The target is bis(5'-nucleosyl)-tetraphosphatase [asymmetrical] from Phycisphaeraceae.

Target sequence: MDRDHSCGVIPVFIEPGEPRRYLLVQHNAGHWGFPKGHPERGESSLETAIRELHEETGLTSDRIISDHPFSERYVFRKGSGRVVDKSVTYFIGFMDTLDVAYQDDELQDAQWGDLEATLGRMSFEEGRKLLMEVHAFLDRDASR

Starting minibinder: GPEDLDVLLVARYPGDPNVIIARISIKDEDGKELAYEEKTVSTLEDAVDFLVSVLDKYGITDLTREDLLRRFQ

The predicted pose of the binder on its target:
Amino acid sequence: MDRDHSCGVIPVFIEPGEPRRYLLVQHNAGHWGFPKGHPERGESSLETAIRELHEETGLTSDRIISDHPFSERYVFRKGSGRVVDKSVTYFIGFMDTLDVAYQDDELQDAQWGDLEATLGRMSFEEGRKLLMEVHAFLDRDASR
Amino acid sequence: GPEDLDVLLVARYPGDPNVIIARISIKDEDGKELAYEEKTVSTLEDAVDFLVSVLDKYGITDLTREDLLRRFQ
């Protein structure tokens, strides 16, 4: 069964006394979401997410929550057409810097924002729902 | 007919392995939303049973329980 699967990091920046900030990237198709991409041969989902974060944004992190992935799987059928089967797995990652060097041949832009700004910029309802769940998770886990 | 409907099925895992959010959106060929339902469940089987129950209301039989269990695992 062929499935289109991608992996990414949800980049988070935290300063004491300030709201959490999230990084969105604008993909070349024009939509805003988290950095992600397809696995290379032999990569785990986590390895893919870390590599794609660095390739697309220049960011790295040694503070990725690897034991609590956020994933979506969806099945779409348009009329009597083919069934399309896609999945995305995200890991929360805490960044040490806001400095982004995004890759022009894959992305049009990259922007940090607090929760409200990030929700407003995201192109798809599923991404906004995911972000709300990430926000709730981070609030419940005060050690983050 | 049911074959002309656009169907989107989602299973979302919000970081807790015991929580699955199942969602279904059904639209007609003009883009009119006929169904938009969501249910939070604790197992994949319950998620798929929910999705199938809504599909059945609209006569959609080509997205079977067995197939969806495979796709969402």

All structures and binding effects described here are computed predictions, not measurements.

Q: Does Pro17Leu, in a loop of the starting binder, help or hurt?

A: It is predicted to help. Proline has no steady partner, whereas leucine rests against target Pro69, plausibly burying nonpolar surface. This variant becomes the working design.

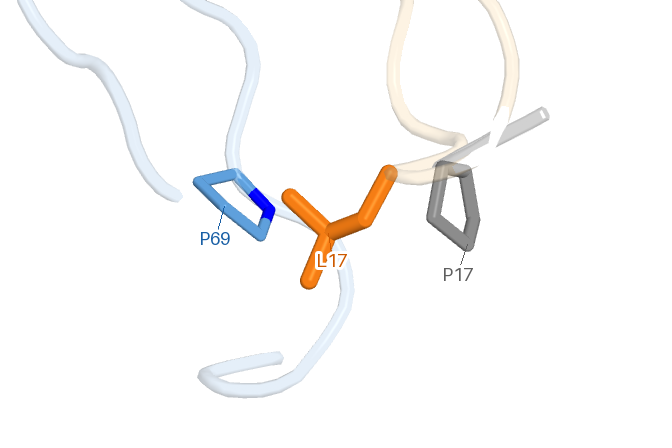
Pro17Leu beside target Pro69, with the old side chain gray, the new one orange and the target blue. Each close-up shows one of several predicted models, with close polar atoms joined by dashes; a bond that most other predictions lack is treated as absent in the text.

Q: Is Val7Lys, in the binder's first strand, a gain or a loss for binding?

A: A large predicted loss. Lysine forms a salt bridge with target Glu126, but the pose shifts and valine's backbone hydrogen bond to target Arg77 disappears, as do nearby bonds to target Gly79 and Ser80. The charge pair apparently cannot repay the disrupted backbone pairing.

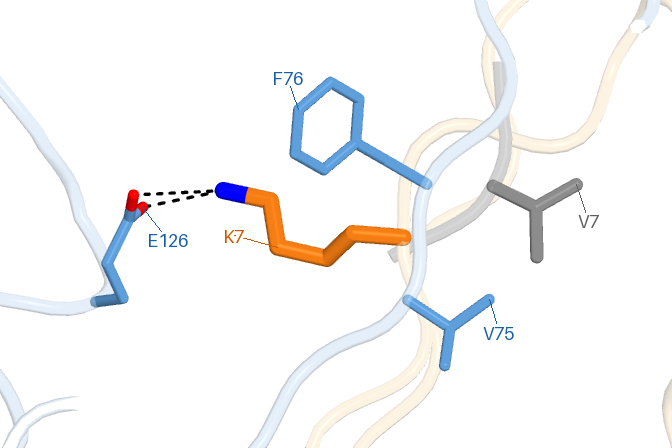
Val7Lys with target Val75, Phe76 and Glu126, the old binder laid onto the new pose.

Q: With Ala11Leu/Tyr13Phe in the first strand, does the binder hold on any differently?

A: Yes, it is expected to hold better. The positions keep their backbone bonds to target Arg73 and Ser71, and phenylalanine now also packs against those residues. Shedding the hydroxyl may let the ring settle closer, though neither substitution is tested alone. Both carry forward.

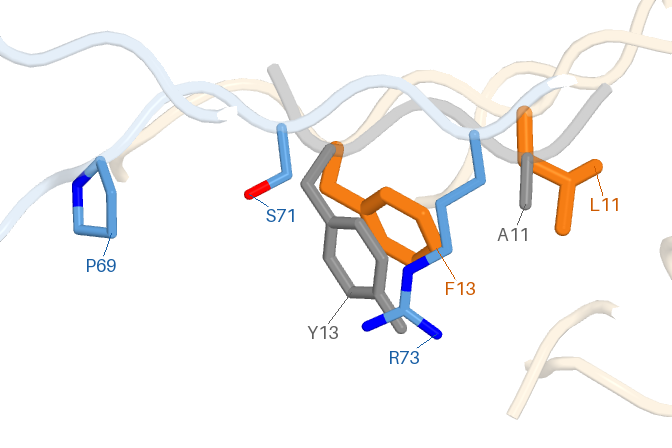
Ala11Leu/Tyr13Phe with target Pro69, Ser71 and Arg73.

Q: Does Gly15Leu/Arg71Lys, in a loop and the second helix, weaken the interaction?

A: Yes, the modelled interaction weakens greatly. Leucine leans on target His68, which glycine only grazes, but lysine gives up arginine's salt bridge to target Asp85 and its packing on target Val75 and Val83. Binder Phe13 also loses its backbone bond. Either substitution could be responsible.

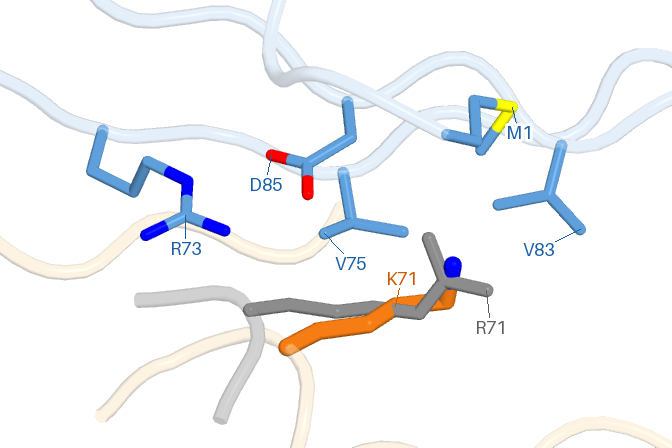
Arg71Lys with target Arg73, Val75, Val83 and Asp85.

Q: Does Asp4Ser/Leu9Ser, in the opening loop and first strand, weaken or strengthen the association?

A: It sharply weakens the predicted association. Beforehand, aspartate only brushes target Gly79, while leucine packs against target Val75 and pairs with its backbone. Losing that hydrophobic side chain is a plausible cause, but the variant cannot be placed reliably, so its contacts are unknown.

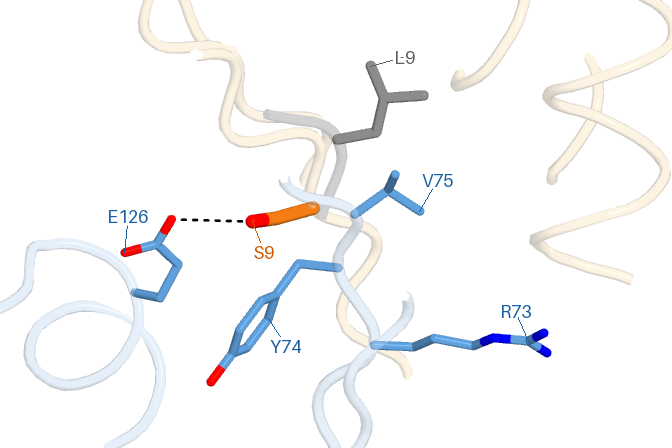
Leu9Ser with target Arg73, Tyr74, Val75 and Glu126.

Q: Does Arg12Gln/Gly15Ser, in the first strand and following loop, help or hurt?

A: It is predicted to hurt badly. Glutamine still touches target Glu72 but, being neutral, loses arginine's salt bridges to target Glu126 and Glu133. Serine, like glycine, makes little contact. Lost charge or reduced loop flexibility could matter, and this pair cannot separate them.

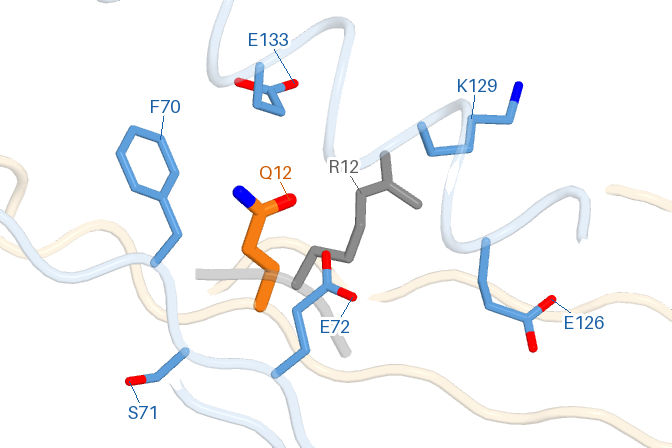
Arg12Gln with target Glu72, Glu126, Lys129 and Glu133.

Q: Would you call Asp62Gly/Arg71Tyr, in a loop and the second helix, a gain or a loss?

A: A loss, by the prediction. Glycine drops aspartate's salt bridge to target Arg77. Tyrosine preserves arginine's packing on target Val75, Val83 and Asp85, but not the salt bridge to the last. Packing seemingly does not make up for the missing charge pairs.

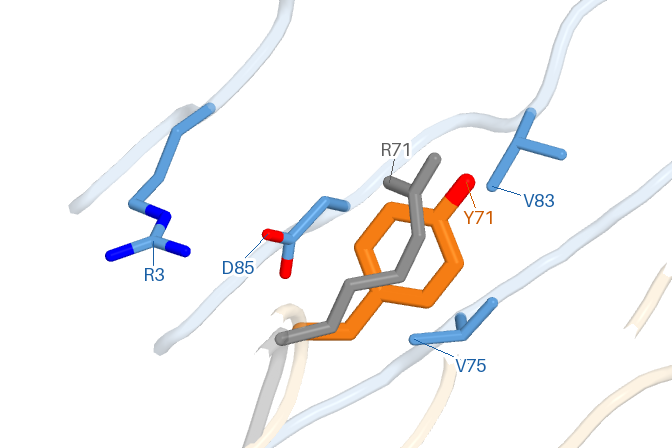
Arg71Tyr with target Val75, Val83 and Asp85.

Q: If we swap in Arg12His/Asp16Val, in the first strand and following loop, does the grip change?

A: Yes, the computed grip loosens. Histidine hydrogen-bonds to target Glu72 but lacks arginine's salt bridges. Valine finds no lasting partner, whereas aspartate touches target His68 and Phe137 and pairs with target Arg140. Either loss may contribute.

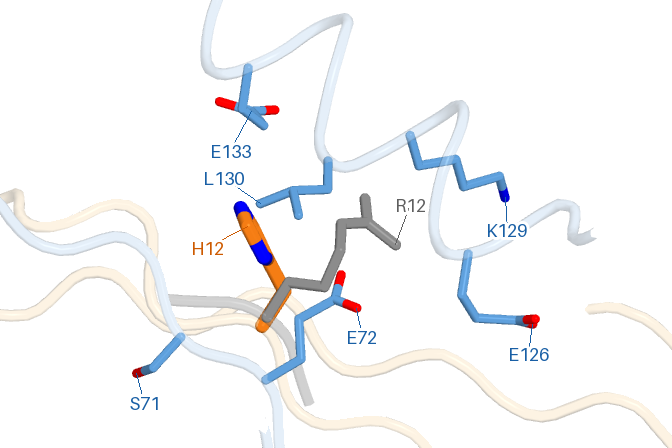
Arg12His with target Glu72, Glu126, Leu130 and Glu133.

Q: Does Leu5Tyr/Phe72Trp, in the opening loop and second helix, weaken the interaction?

A: No, the predicted interaction is essentially unaffected. Tyrosine keeps leucine's backbone bonds to target Arg77 and Gly79. Tryptophan covers target Arg73 and Val75 as phenylalanine does, though it loses target Tyr74. The larger rings bring no evident advantage and are not kept.

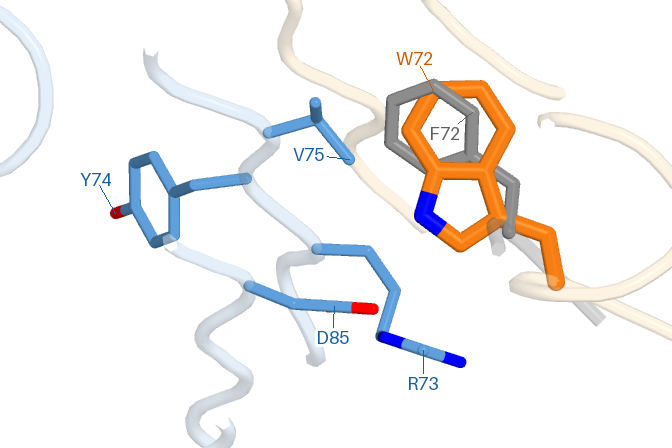
Phe72Trp with target Arg73, Tyr74 and Val75.

Q: Does Leu5Phe/Pro14Met, in the opening loop and first strand, weaken or strengthen the association?

A: It weakens the modelled association. Phenylalanine retains leucine's backbone bonds, and methionine packs against target Glu133, which proline only skims. However, binder Asp16 leaves target His68 and Phe137, suggesting that proline's rigidity positions the following loop.

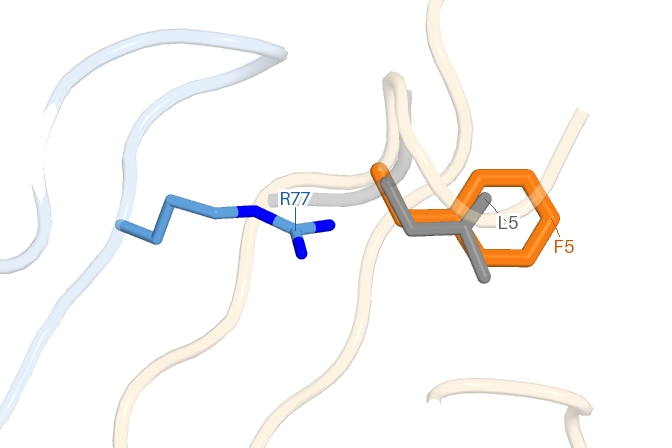
Leu5Phe beside target Arg77.

Q: Does Asp4Glu, in the opening loop, help or hurt?

A: Neither, according to the prediction. Both acids make only glancing contact around target Gly79, so extra length with the same charge probably has little to act on. The working design keeps aspartate.

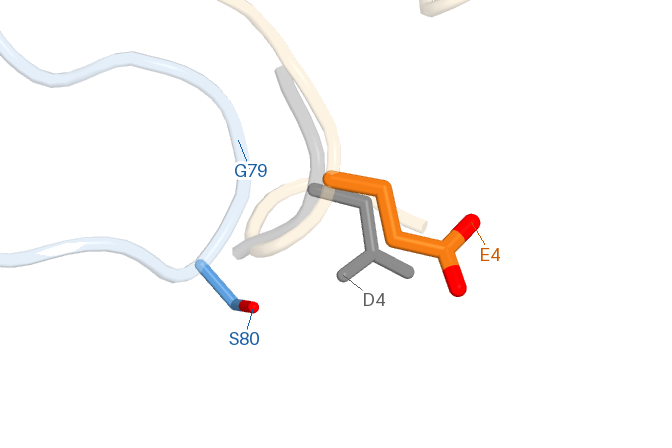
Asp4Glu with target Gly79 and Ser80.

Q: Is Leu5Trp/Asp16Asn, in the loops flanking the first strand, a gain or a loss?

A: A predicted gain. Tryptophan exchanges leucine's backbone bonds for packing on target Phe76, a natural partner for an aromatic ring. Asparagine gives up aspartate's contacts, including the salt bridge to target Arg140, to lie against target Pro69 and bond with its backbone. Binder Asp6 also gains a backbone bond and salt bridge to target Arg77. Both ends of the strand appear to reseat, so neither substitution earns sole credit. Both join the working design.

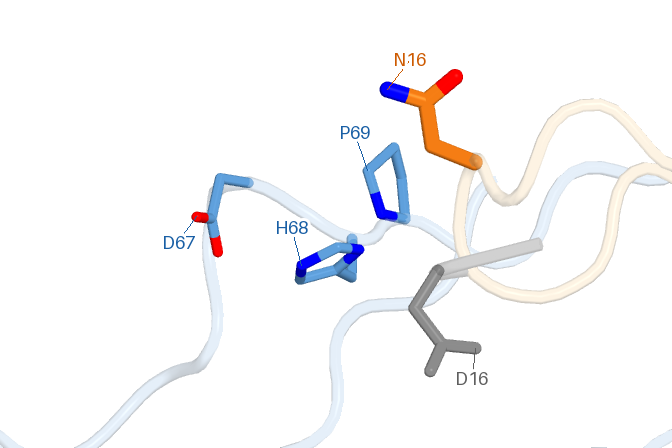
Asp16Asn with target Asp67, His68 and Pro69, the old binder laid onto the new pose.

Q: With the loop substitution Leu63Glu, does the binder hold on any differently?

A: Yes, it is expected to hold less well. Leucine sits against target Val83, while glutamate makes no consistent contact. A carboxylate likely suits this nonpolar spot poorly.

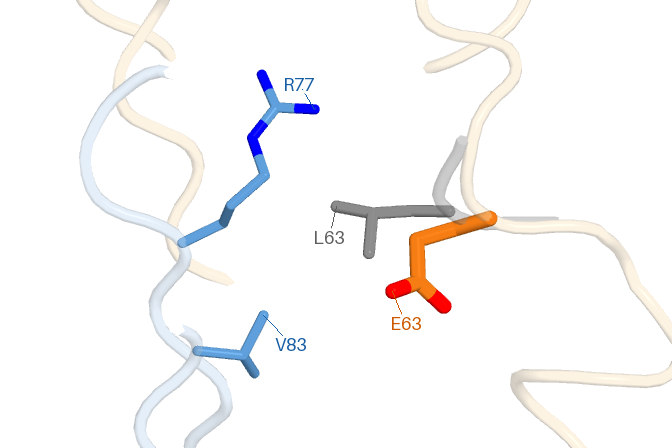
Leu63Glu with target Arg77 and Val83.

Q: Does Pro14Val, at the end of the first strand, weaken the interaction?

A: Yes, the computed interaction weakens greatly. Proline now nestles against target Phe70 and Glu133, whereas valine scarcely reaches the target. Binder Gly15 and Asn16 also lose backbone bonds to target His68 and Pro69, respectively. This lone substitution supports the inference that proline shapes the loop.

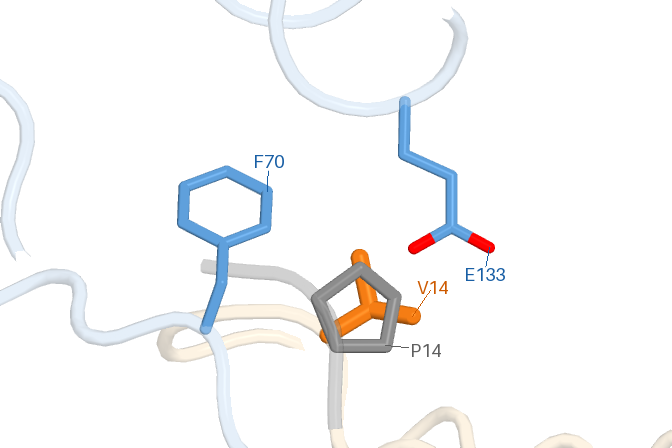
Pro14Val with target Phe70 and Glu133.

Q: Does the loop substitution Asn16Met weaken or strengthen the association?

A: It weakens the predicted association. Methionine reaches target Arg140 but abandons asparagine's packing and backbone bond at target Pro69, and binder Gly15 loses its bond there too. Together with the earlier valine variant, this suggests that the loop prefers a short polar residue.

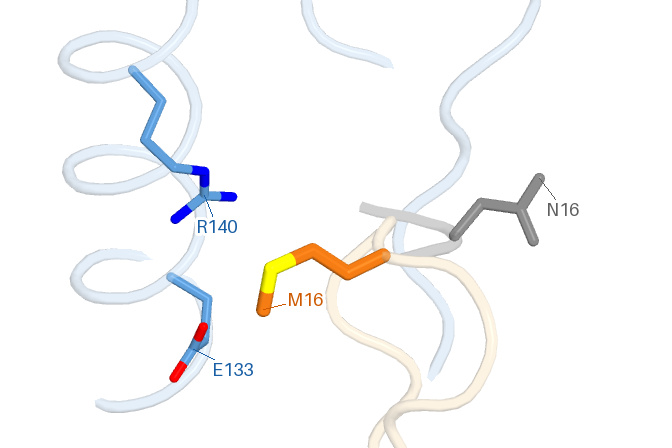
Asn16Met with target Glu133 and Arg140, the old binder laid onto the new pose.

Q: Does Arg12Ser/Phe13Tyr, in the first strand, help or hurt?

A: Neither, as modelled. Serine loses arginine's salt bridge to target Glu133, but hydrogen-bonds to target Glu72 and removes a positive charge near target Lys129. Tyrosine keeps phenylalanine's contacts with target Ser71 but not Arg73. These effects may offset one another, and arginine is evidently dispensable in this setting. The working design stands.

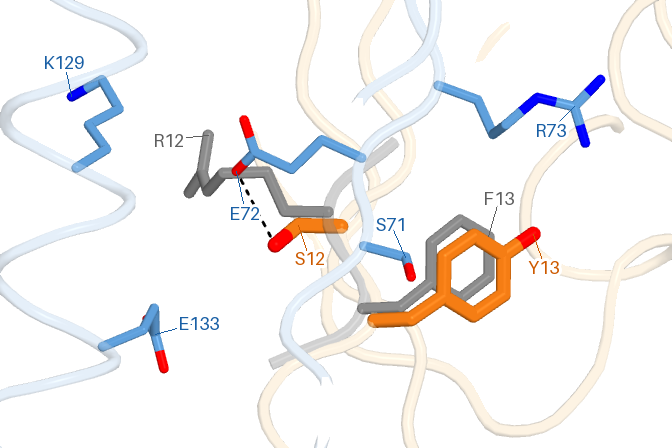
Arg12Ser/Phe13Tyr with target Ser71, Glu72, Arg73, Lys129 and Glu133.

The best design overall carries Leu5Trp/Ala11Leu/Tyr13Phe/Asp16Asn/Pro17Leu and is predicted to bind far better than the start, with a confidently modelled interface.

Final sequence: GPEDWDVLLVLRFPGNLNVIIARISIKDEDGKELAYEEKTVSTLEDAVDFLVSVLDKYGITDLTREDLLRRFQ

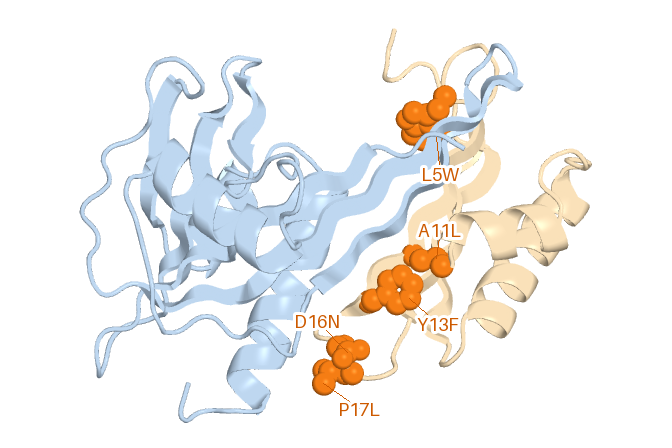
The final complex, with the target pale blue, the binder pale orange and the substituted side chains as orange spheres.

The predictions favor a binder strand whose positions 7, 9, 11 and 13 pair with the target backbone from Arg77 to Ser71. Nonpolar side chains accompany it: binder Trp5 on target Phe76, binder Leu9 on target Val75, and binder Leu17 on target Phe137. Binder Leu11 and Phe13 are favored as a pair. Where the strand ends, the binder does best with rigid Pro14, flexible Gly15 and a short polar residue at 16.

Farther along, the predictions favor binder Leu63 against target Val83, an acid at 62 facing target Arg77, and arginine at 71 facing target Asp85. The evidence for these charges, as for binder Trp5, Leu9 and Gly15, comes only from paired substitutions. Binder Arg12 complements target Glu133, although serine is tolerated there alongside Tyr13. The changes to avoid are putting charges at nonpolar positions 7 and 63, replacing the proline at 14, and gaining an isolated side-chain contact at the expense of the strand's backbone pairing.